# Editing a nanobody against ribonuclease VapC

The target was ribonuclease VapC from Verrucomicrobiota: MPAFLLDTNVLSEIRKGPSRAQPEVWQWWLAMKDQPLFLSVMTLGEIRKGIDRIASRDQPQALLLERWLEEVKESFKAQLIDITPAIAERWGRLQAIRVLPEVDALLASTALHHDLTLVTRNEVDFDGLGVRVLNPFLKG

The starting nanobody, numbered sequentially along its chain, was: QVQLVESGGGLVQAGGSLRLSCAASGSDISFYNVGWYRQAPGKQRELVAAIDPDGDINYADSVKGRFTLSRDNAKNTVYLQMNSLKPEDTAVYYCNVFFIRDYWGQGTQVTVSS

Predicted starting complex, target first:
Amino acid sequence: MPAFLLDTNVLSEIRKGPSRAQPEVWQWWLAMKDQPLFLSVMTLGEIRKGIDRIASRDQPQALLLERWLEEVKESFKAQLIDITPAIAERWGRLQAIRVLPEVDALLASTALHHDLTLVTRNEVDFDGLGVRVLNPFLKG
Amino acid sequence: QVQLVESGGGLVQAGGSLRLSCAASGSDISFYNVGWYRQAPGKQRELVAAIDPDGDINYADSVKGRFTLSRDNAKNTVYLQMNSLKPEDTAVYYCNVFFIRDYWGQGTQVTVSS
Repeated sequence: MPAFLLDTNVLSEIRKGPSRAQPEVWQWWLAMKDQPLFLSVMTLGEIRKGIDRIASRDQPQALLLERWLEEVKESFKAQLIDITPAIAERWGRLQAIRVLPEVDALLASTALHHDLTLVTRNEVDFDGLGVRVLNPFLKG
Repeated sequence: QVQLVESGGGLVQAGGSLRLSCAASGSDISFYNVGWYRQAPGKQRELVAAIDPDGDINYADSVKGRFTLSRDNAKNTVYLQMNSLKPEDTAVYYCNVFFIRDYWGQGTQVTVSS
């Protein structure tokens, strides 16, 4: 059974729903939402960062995102993957041979460690790392 | 936990109208994507209409101009007004609330006779 690690951009697009999400991403989501889907704990951190950056400027939107974050945590529960020592060491090895933004490298390391397909709009950034990637933003 | 109760289904002649209601409890639906799906025997469940938290509404092409989705946040209820019904609209209609996890009602049968 295929298993996927979603990045923050993919998860954020899915949040927009059938009315606002890019049709290809929404169709992918409908086909895959009952499959094994995983998140890194770093995705929770990225969402929290986004919320706190807008909290003083757009409190209604920050409140919406707070409730979304709680639903993400509830829905993924055991499918939230920690940064374990094994993943951290893989991250160190990867960063020694390829310079990536730190969260991207953690996502790639998580996907490699657990043999997951990384779902991202930035598939080219991961070329040559041995991680399988899928970009649902591409038109079909 | 969000709980959804659909009502308003039934038997109607072609060209007629029905209004479906979906009353939600356990959470404020104004924070969610909310909508209606339908499933005819032997077919996949398909989107009929959905509204997002910003109030943007999406309709399936097969129902545009005939169906109208509305939301009453004070009553925590979403409605589907179905006009000019056709036999192909016959299906079980399900209310859906989506944020990350889907919450579904039990479904209400709509049958359109010719």

All structures and outcomes here were computed, so every statement about binding is a prediction rather than a measurement.

## Trial 1: aspartate in place of Phe99

Aspartate in place of Phe99, in the binder's CDR3, ranked about the same as the starting design, which remained the template, the best design so far and the basis for the next edit. The phenylalanine had rested against the target's Arg67, Trp68 and Glu71. Aspartate kept only the Glu71 contact and brought like charges close together, while the binder's Leu47 gained a contact with target Pro18. That such an unpromising exchange made little difference suggested that the ring had contributed little overall.

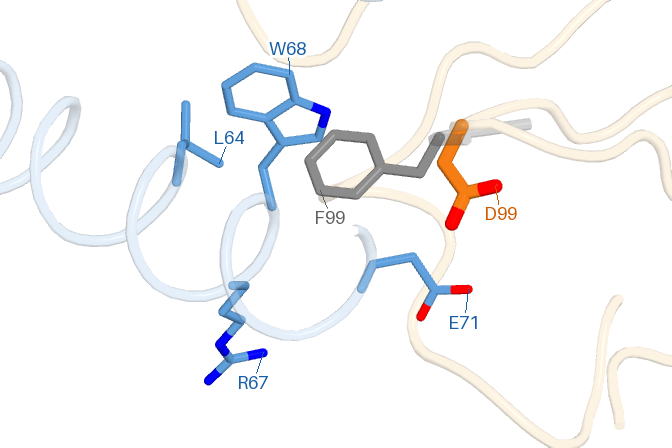
Aspartate (orange) in place of Phe99 (gray), with the target's Leu64, Arg67, Trp68 and Glu71 in blue. These views use one predicted model apiece and draw its polar contacts as dashes; the text counts only contacts that most of the models share.

## Trial 2: serine in place of Asn33

Serine in place of Asn33, in CDR1, was predicted to weaken binding and was not kept. Asparagine had made a hydrogen bond to the backbone of target Arg15 and touched Pro18. The variant could not be placed reliably on the target, but serine is shorter and may have been unable to reach that backbone.

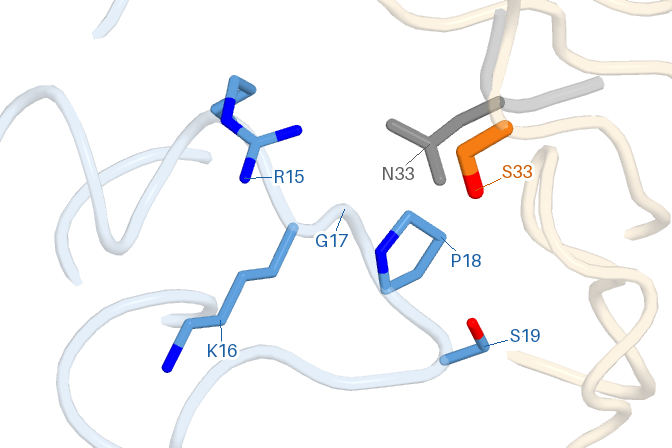
Serine in place of Asn33, beside the target stretch from Arg15 to Ser19.

## Trial 3: alanine in place of Phe98

With alanine in place of Phe98 in CDR3, the design ranked worse than the template. The ring had sat against a hydrophobic patch formed by the target's Ile14, Trp26 and Trp29. The new contacts were uncertain, though a lone methyl group would probably leave much of that patch uncovered. Phe98 stayed.

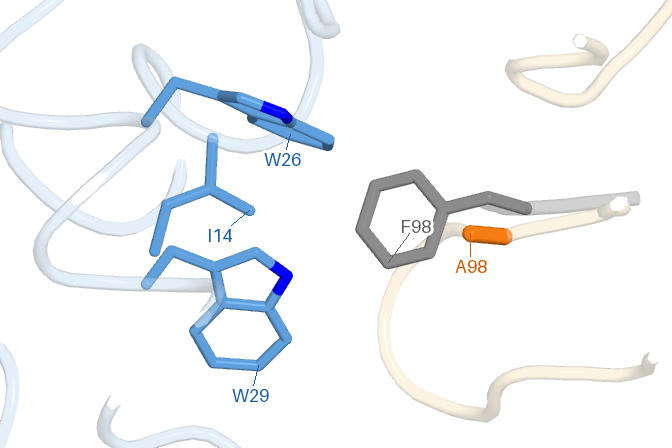
Alanine in place of Phe98, with the target's Ile14, Trp26 and Trp29.

## Trial 4: glutamine in place of Phe31

Glutamine in place of Phe31, in CDR1, ranked worse and was dropped. Phenylalanine had lain against the target's Leu64 and Arg67, and an aromatic ring suits both a leucine and the long side chain of an arginine. No dependable structure emerged for glutamine, whose polar, flexible side chain was plausibly a poorer cover for this surface.

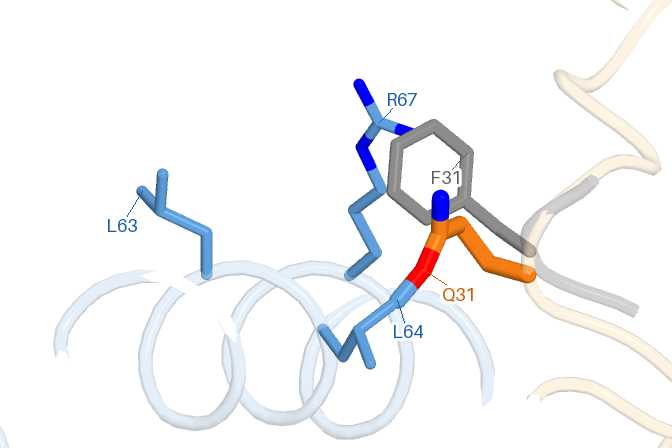
Glutamine in place of Phe31, near the target's Leu63, Leu64 and Arg67.

## Trial 5: glutamate in place of Asp52

Predicted binding weakened with glutamate in place of Asp52, in CDR2, so the template stood. Aspartate had formed a salt bridge with Arg20 in a target loop. Because glutamate preserved the charge, its extra length and flexibility were the likelier problem, although the modelled complex was too uncertain to show this.

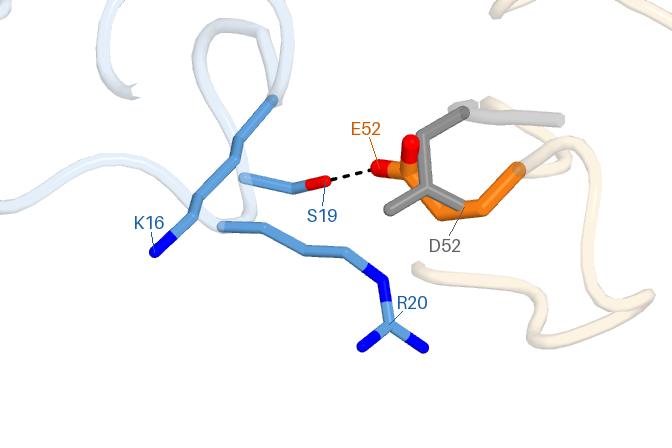
Glutamate in place of Asp52, with the target's Lys16, Ser19 and Arg20.

## Trial 6: asparagine in place of Tyr103

Asparagine in place of Tyr103, in CDR3, left the ranking essentially unchanged and was not adopted. Tyrosine had made a hydrogen bond to target Glu71. The level result hinted that this bond was dispensable, but without a trustworthy structure for the variant, it was unclear whether anything replaced it.

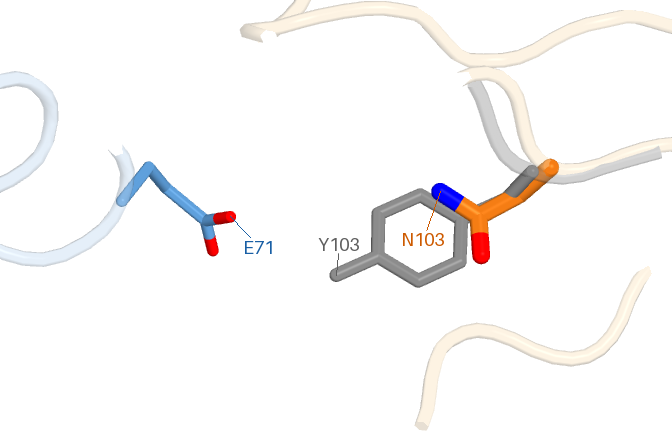
Asparagine in place of Tyr103, with the target's Glu71.

## Trial 7: tryptophan in place of Phe99

Tryptophan in place of Phe99 ranked worse, and the template kept its phenylalanine. The space beside the target's Arg67, Trp68 and Glu71, where the smaller ring sat, may have been too tight for a rigid indole. Crowding remained an inference, since the variant's position on the target was unresolved.

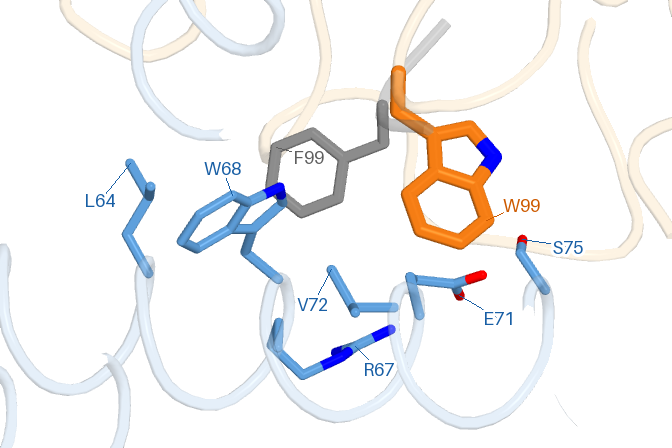
Tryptophan in place of Phe99, with target residues including Arg67, Trp68 and Glu71.

## Trial 8: histidine in place of Asp52

The design with histidine in place of Asp52 ranked level with the template and did not replace it. The salt bridge to target Arg20 gave way to a hydrogen bond and close contact with the same residue. Elsewhere, binder Asn58 gained a hydrogen bond to target Ser19, binder Phe98 and Phe99 reached target Gly17 and Leu64 respectively, and binder Ile100 lost touch with target Ser75. A negative charge at position 52 therefore appeared to be optional.

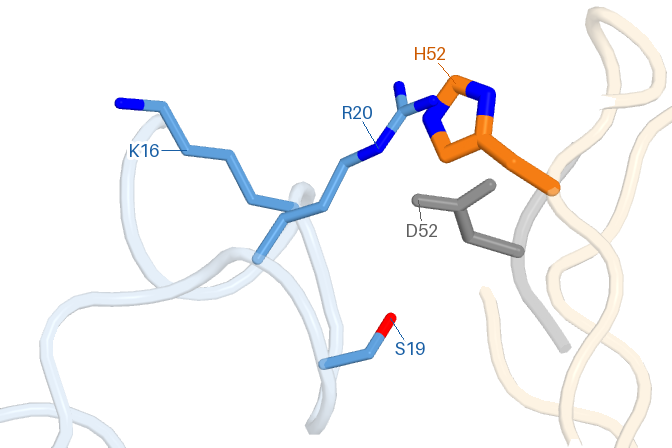
Histidine in place of Asp52, beside the target's Lys16, Ser19 and Arg20.

## Trial 9: methionine in place of Phe99

Methionine in place of Phe99 was predicted to strengthen binding greatly, and this design became the template. Methionine lay against the target's Trp68 and Glu71, as the ring had, but gave up the contact with Arg67. The contacts alone did not explain so large a gain. One possibility was that a slender, flexible, nonpolar chain followed the helix surface more comfortably than either aromatic side chain, without the charge repulsion that aspartate brought.

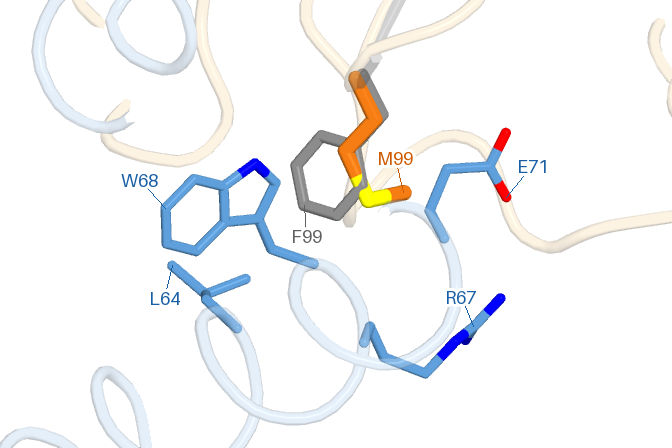
Methionine in place of Phe99, with the target's Leu64, Arg67, Trp68 and Glu71.

## Trial 10: serine in place of Asp52

Serine in place of Asp52 ranked better and was carried forward alongside Met99. Aspartate had both leaned on target Arg20 and formed a salt bridge with it, whereas serine only grazed Ser19 and Arg20. The binder's Met99 also picked up a contact with target Arg67. A salt bridge must repay the cost of pulling water away from its charges, and this one may not have done so, making a small neutral side chain the easier fit.

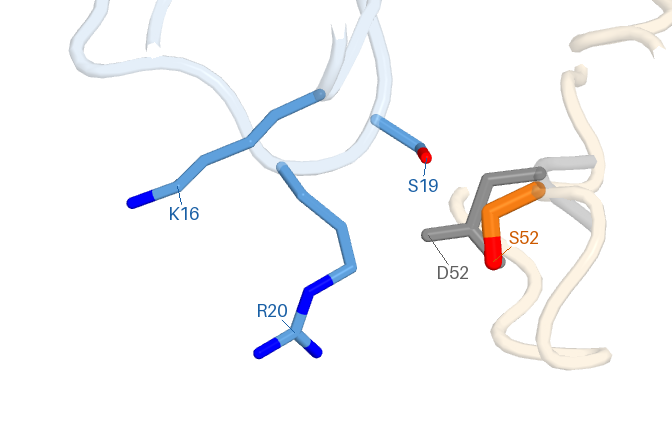
Serine in place of Asp52, near the target's Lys16, Ser19 and Arg20.

## Trial 11: phenylalanine in place of Met99

Phenylalanine in place of Met99, a return to the starting residue, ranked far worse, so methionine stayed. Both side chains touched the target's Arg67, Trp68 and Glu71. The difference showed next door, where binder Ile100 traded the target's Trp29 and Phe76 for Val72 and Ser75. The ring may have changed how CDR3 settled; whatever the cause, the preference for methionine held with either aspartate or serine at position 52.

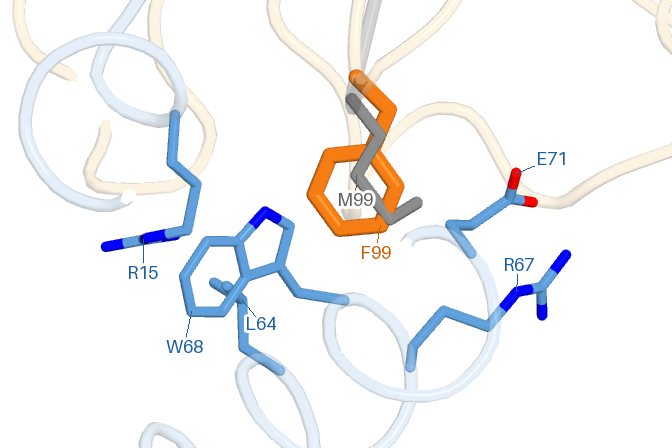
Phenylalanine in place of Met99, with the target's Arg15, Leu64, Arg67, Trp68 and Glu71.

## Trial 12: glycine in place of Asn33

Predicted binding weakened sharply with glycine in place of Asn33, and the edit was discarded. In the template, asparagine still made its hydrogen bond to the backbone of target Arg15. The variant gave no reliable structure, but glycine has no side chain to offer such a bond and may also have loosened CDR1. Together with the serine result, this pointed to a need for asparagine's reach and amide group.

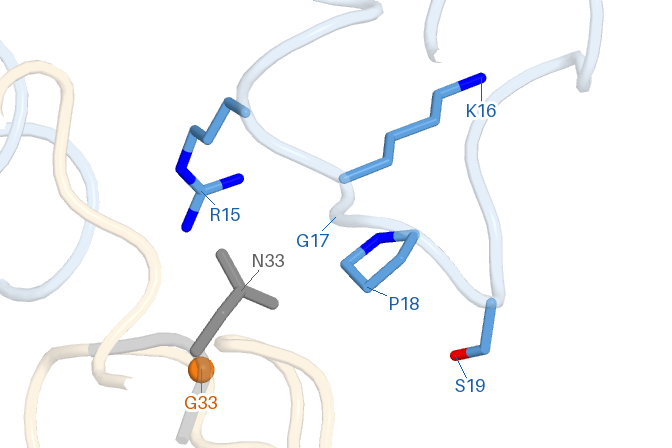
Glycine in place of Asn33, alongside target residues Arg15 to Ser19.

## Trial 13: threonine in place of Ser52

Threonine in place of Ser52 ranked better and entered the template. Where serine had only brushed the target's Ser19 and Arg20, threonine settled against Arg20. Its extra methyl group probably improved the fit while keeping the side chain neutral and more compact than histidine or glutamate.

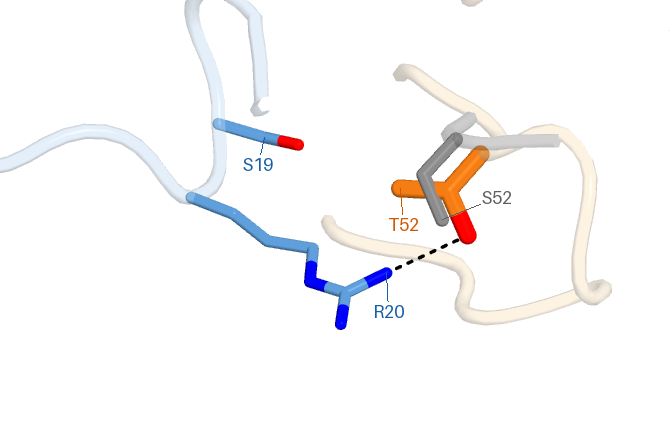
Threonine in place of Ser52, with the target's Ser19 and Arg20.

## Trial 14: tyrosine in place of Arg101

With tyrosine in place of Arg101, in CDR3, the design ranked worse and was set aside. Arginine had touched target Ser75; tyrosine kept that contact and added a hydrogen bond to the serine's backbone. Binder Ile100 gained target Val72, while binder Leu47 lost target Pro18. These shifts did not clearly explain the decline, though losing a positive charge near the target's Glu71 and Glu74 may have outweighed the new bond.

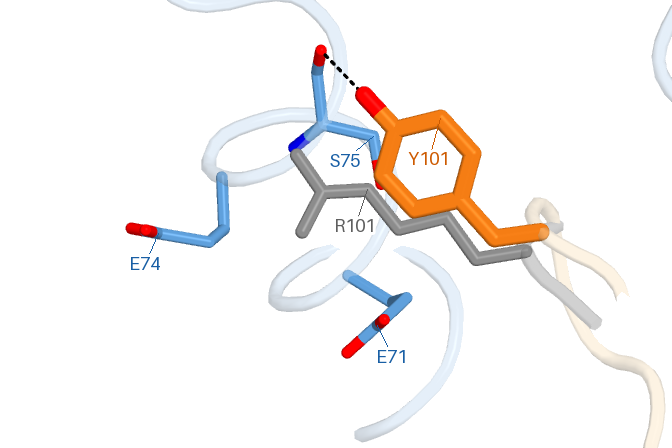
Tyrosine in place of Arg101, with the target's Glu71, Glu74 and Ser75.

## Trial 15: glutamate in place of Asp54

Glutamate in place of Asp54, in CDR2, was predicted to strengthen binding and was kept. Aspartate had paired with target Arg20. Glutamate instead formed a salt bridge with Arg15, made a hydrogen bond to Gln61 and lay against Gln61 and Leu64. Meanwhile, binder Thr52 lost its contact with target Arg20, and binder Ile100 exchanged target Phe76 for Val72. The same lengthening that had ranked worse at position 52 seemed to help here by bringing new partners within reach.

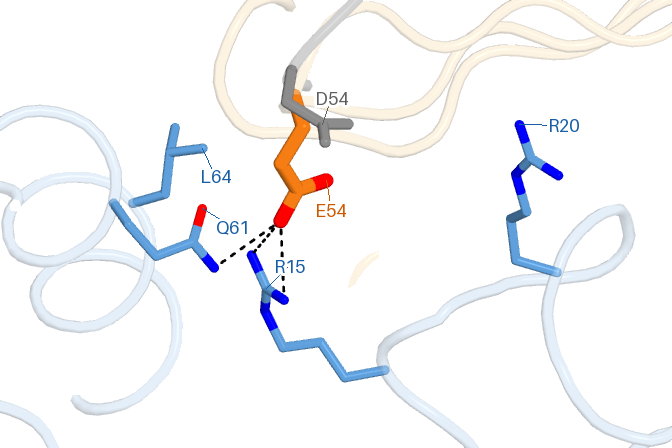
Glutamate in place of Asp54, with the target's Arg15, Arg20, Gln61 and Leu64.

## The final design: Thr52, Glu54 and Met99

The best design overall was: QVQLVESGGGLVQAGGSLRLSCAASGSDISFYNVGWYRQAPGKQRELVAAITPEGDINYADSVKGRFTLSRDNAKNTVYLQMNSLKPEDTAVYYCNVFMIRDYWGQGTQVTVSS

It carried threonine in place of Asp52, glutamate in place of Asp54 and methionine in place of Phe99. It ranked far better than the starting nanobody, and its interface was predicted with confidence.

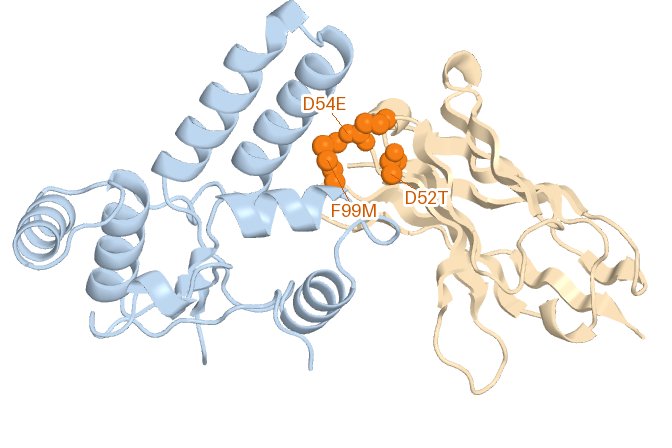
The whole final complex, with the target pale blue, the binder pale orange and the changed side chains Thr52, Glu54 and Met99 as orange spheres.

## What the predictions favored against VapC

On the target's helices, the predictions favored nonpolar side chains of the appropriate shape. Binder Phe98 covered the patch around target Ile14, Trp26 and Trp29, and binder Phe31 covered target Leu64 and Arg67. At position 99, facing target Trp68 and Glu71, flexible methionine gave the largest gain. Binder Ile100 lay along the same helix and Asp102 paired with target Lys33, though neither was tested by an edit.

Among the binder's polar positions, the predictions favored asparagine at 33 for the backbone of target Arg15, glutamate at 54 to reach target Arg15 and Gln61, and a small neutral residue at 52, with threonine the best of those tried.

They argued against shrinking the binder's Asn33 or Phe98, putting glutamine at 31, and placing an aromatic ring at 99, an acidic side chain at 52 or tyrosine at 101. Fit appeared to matter more than simply keeping a salt bridge or adding a hydrogen bond.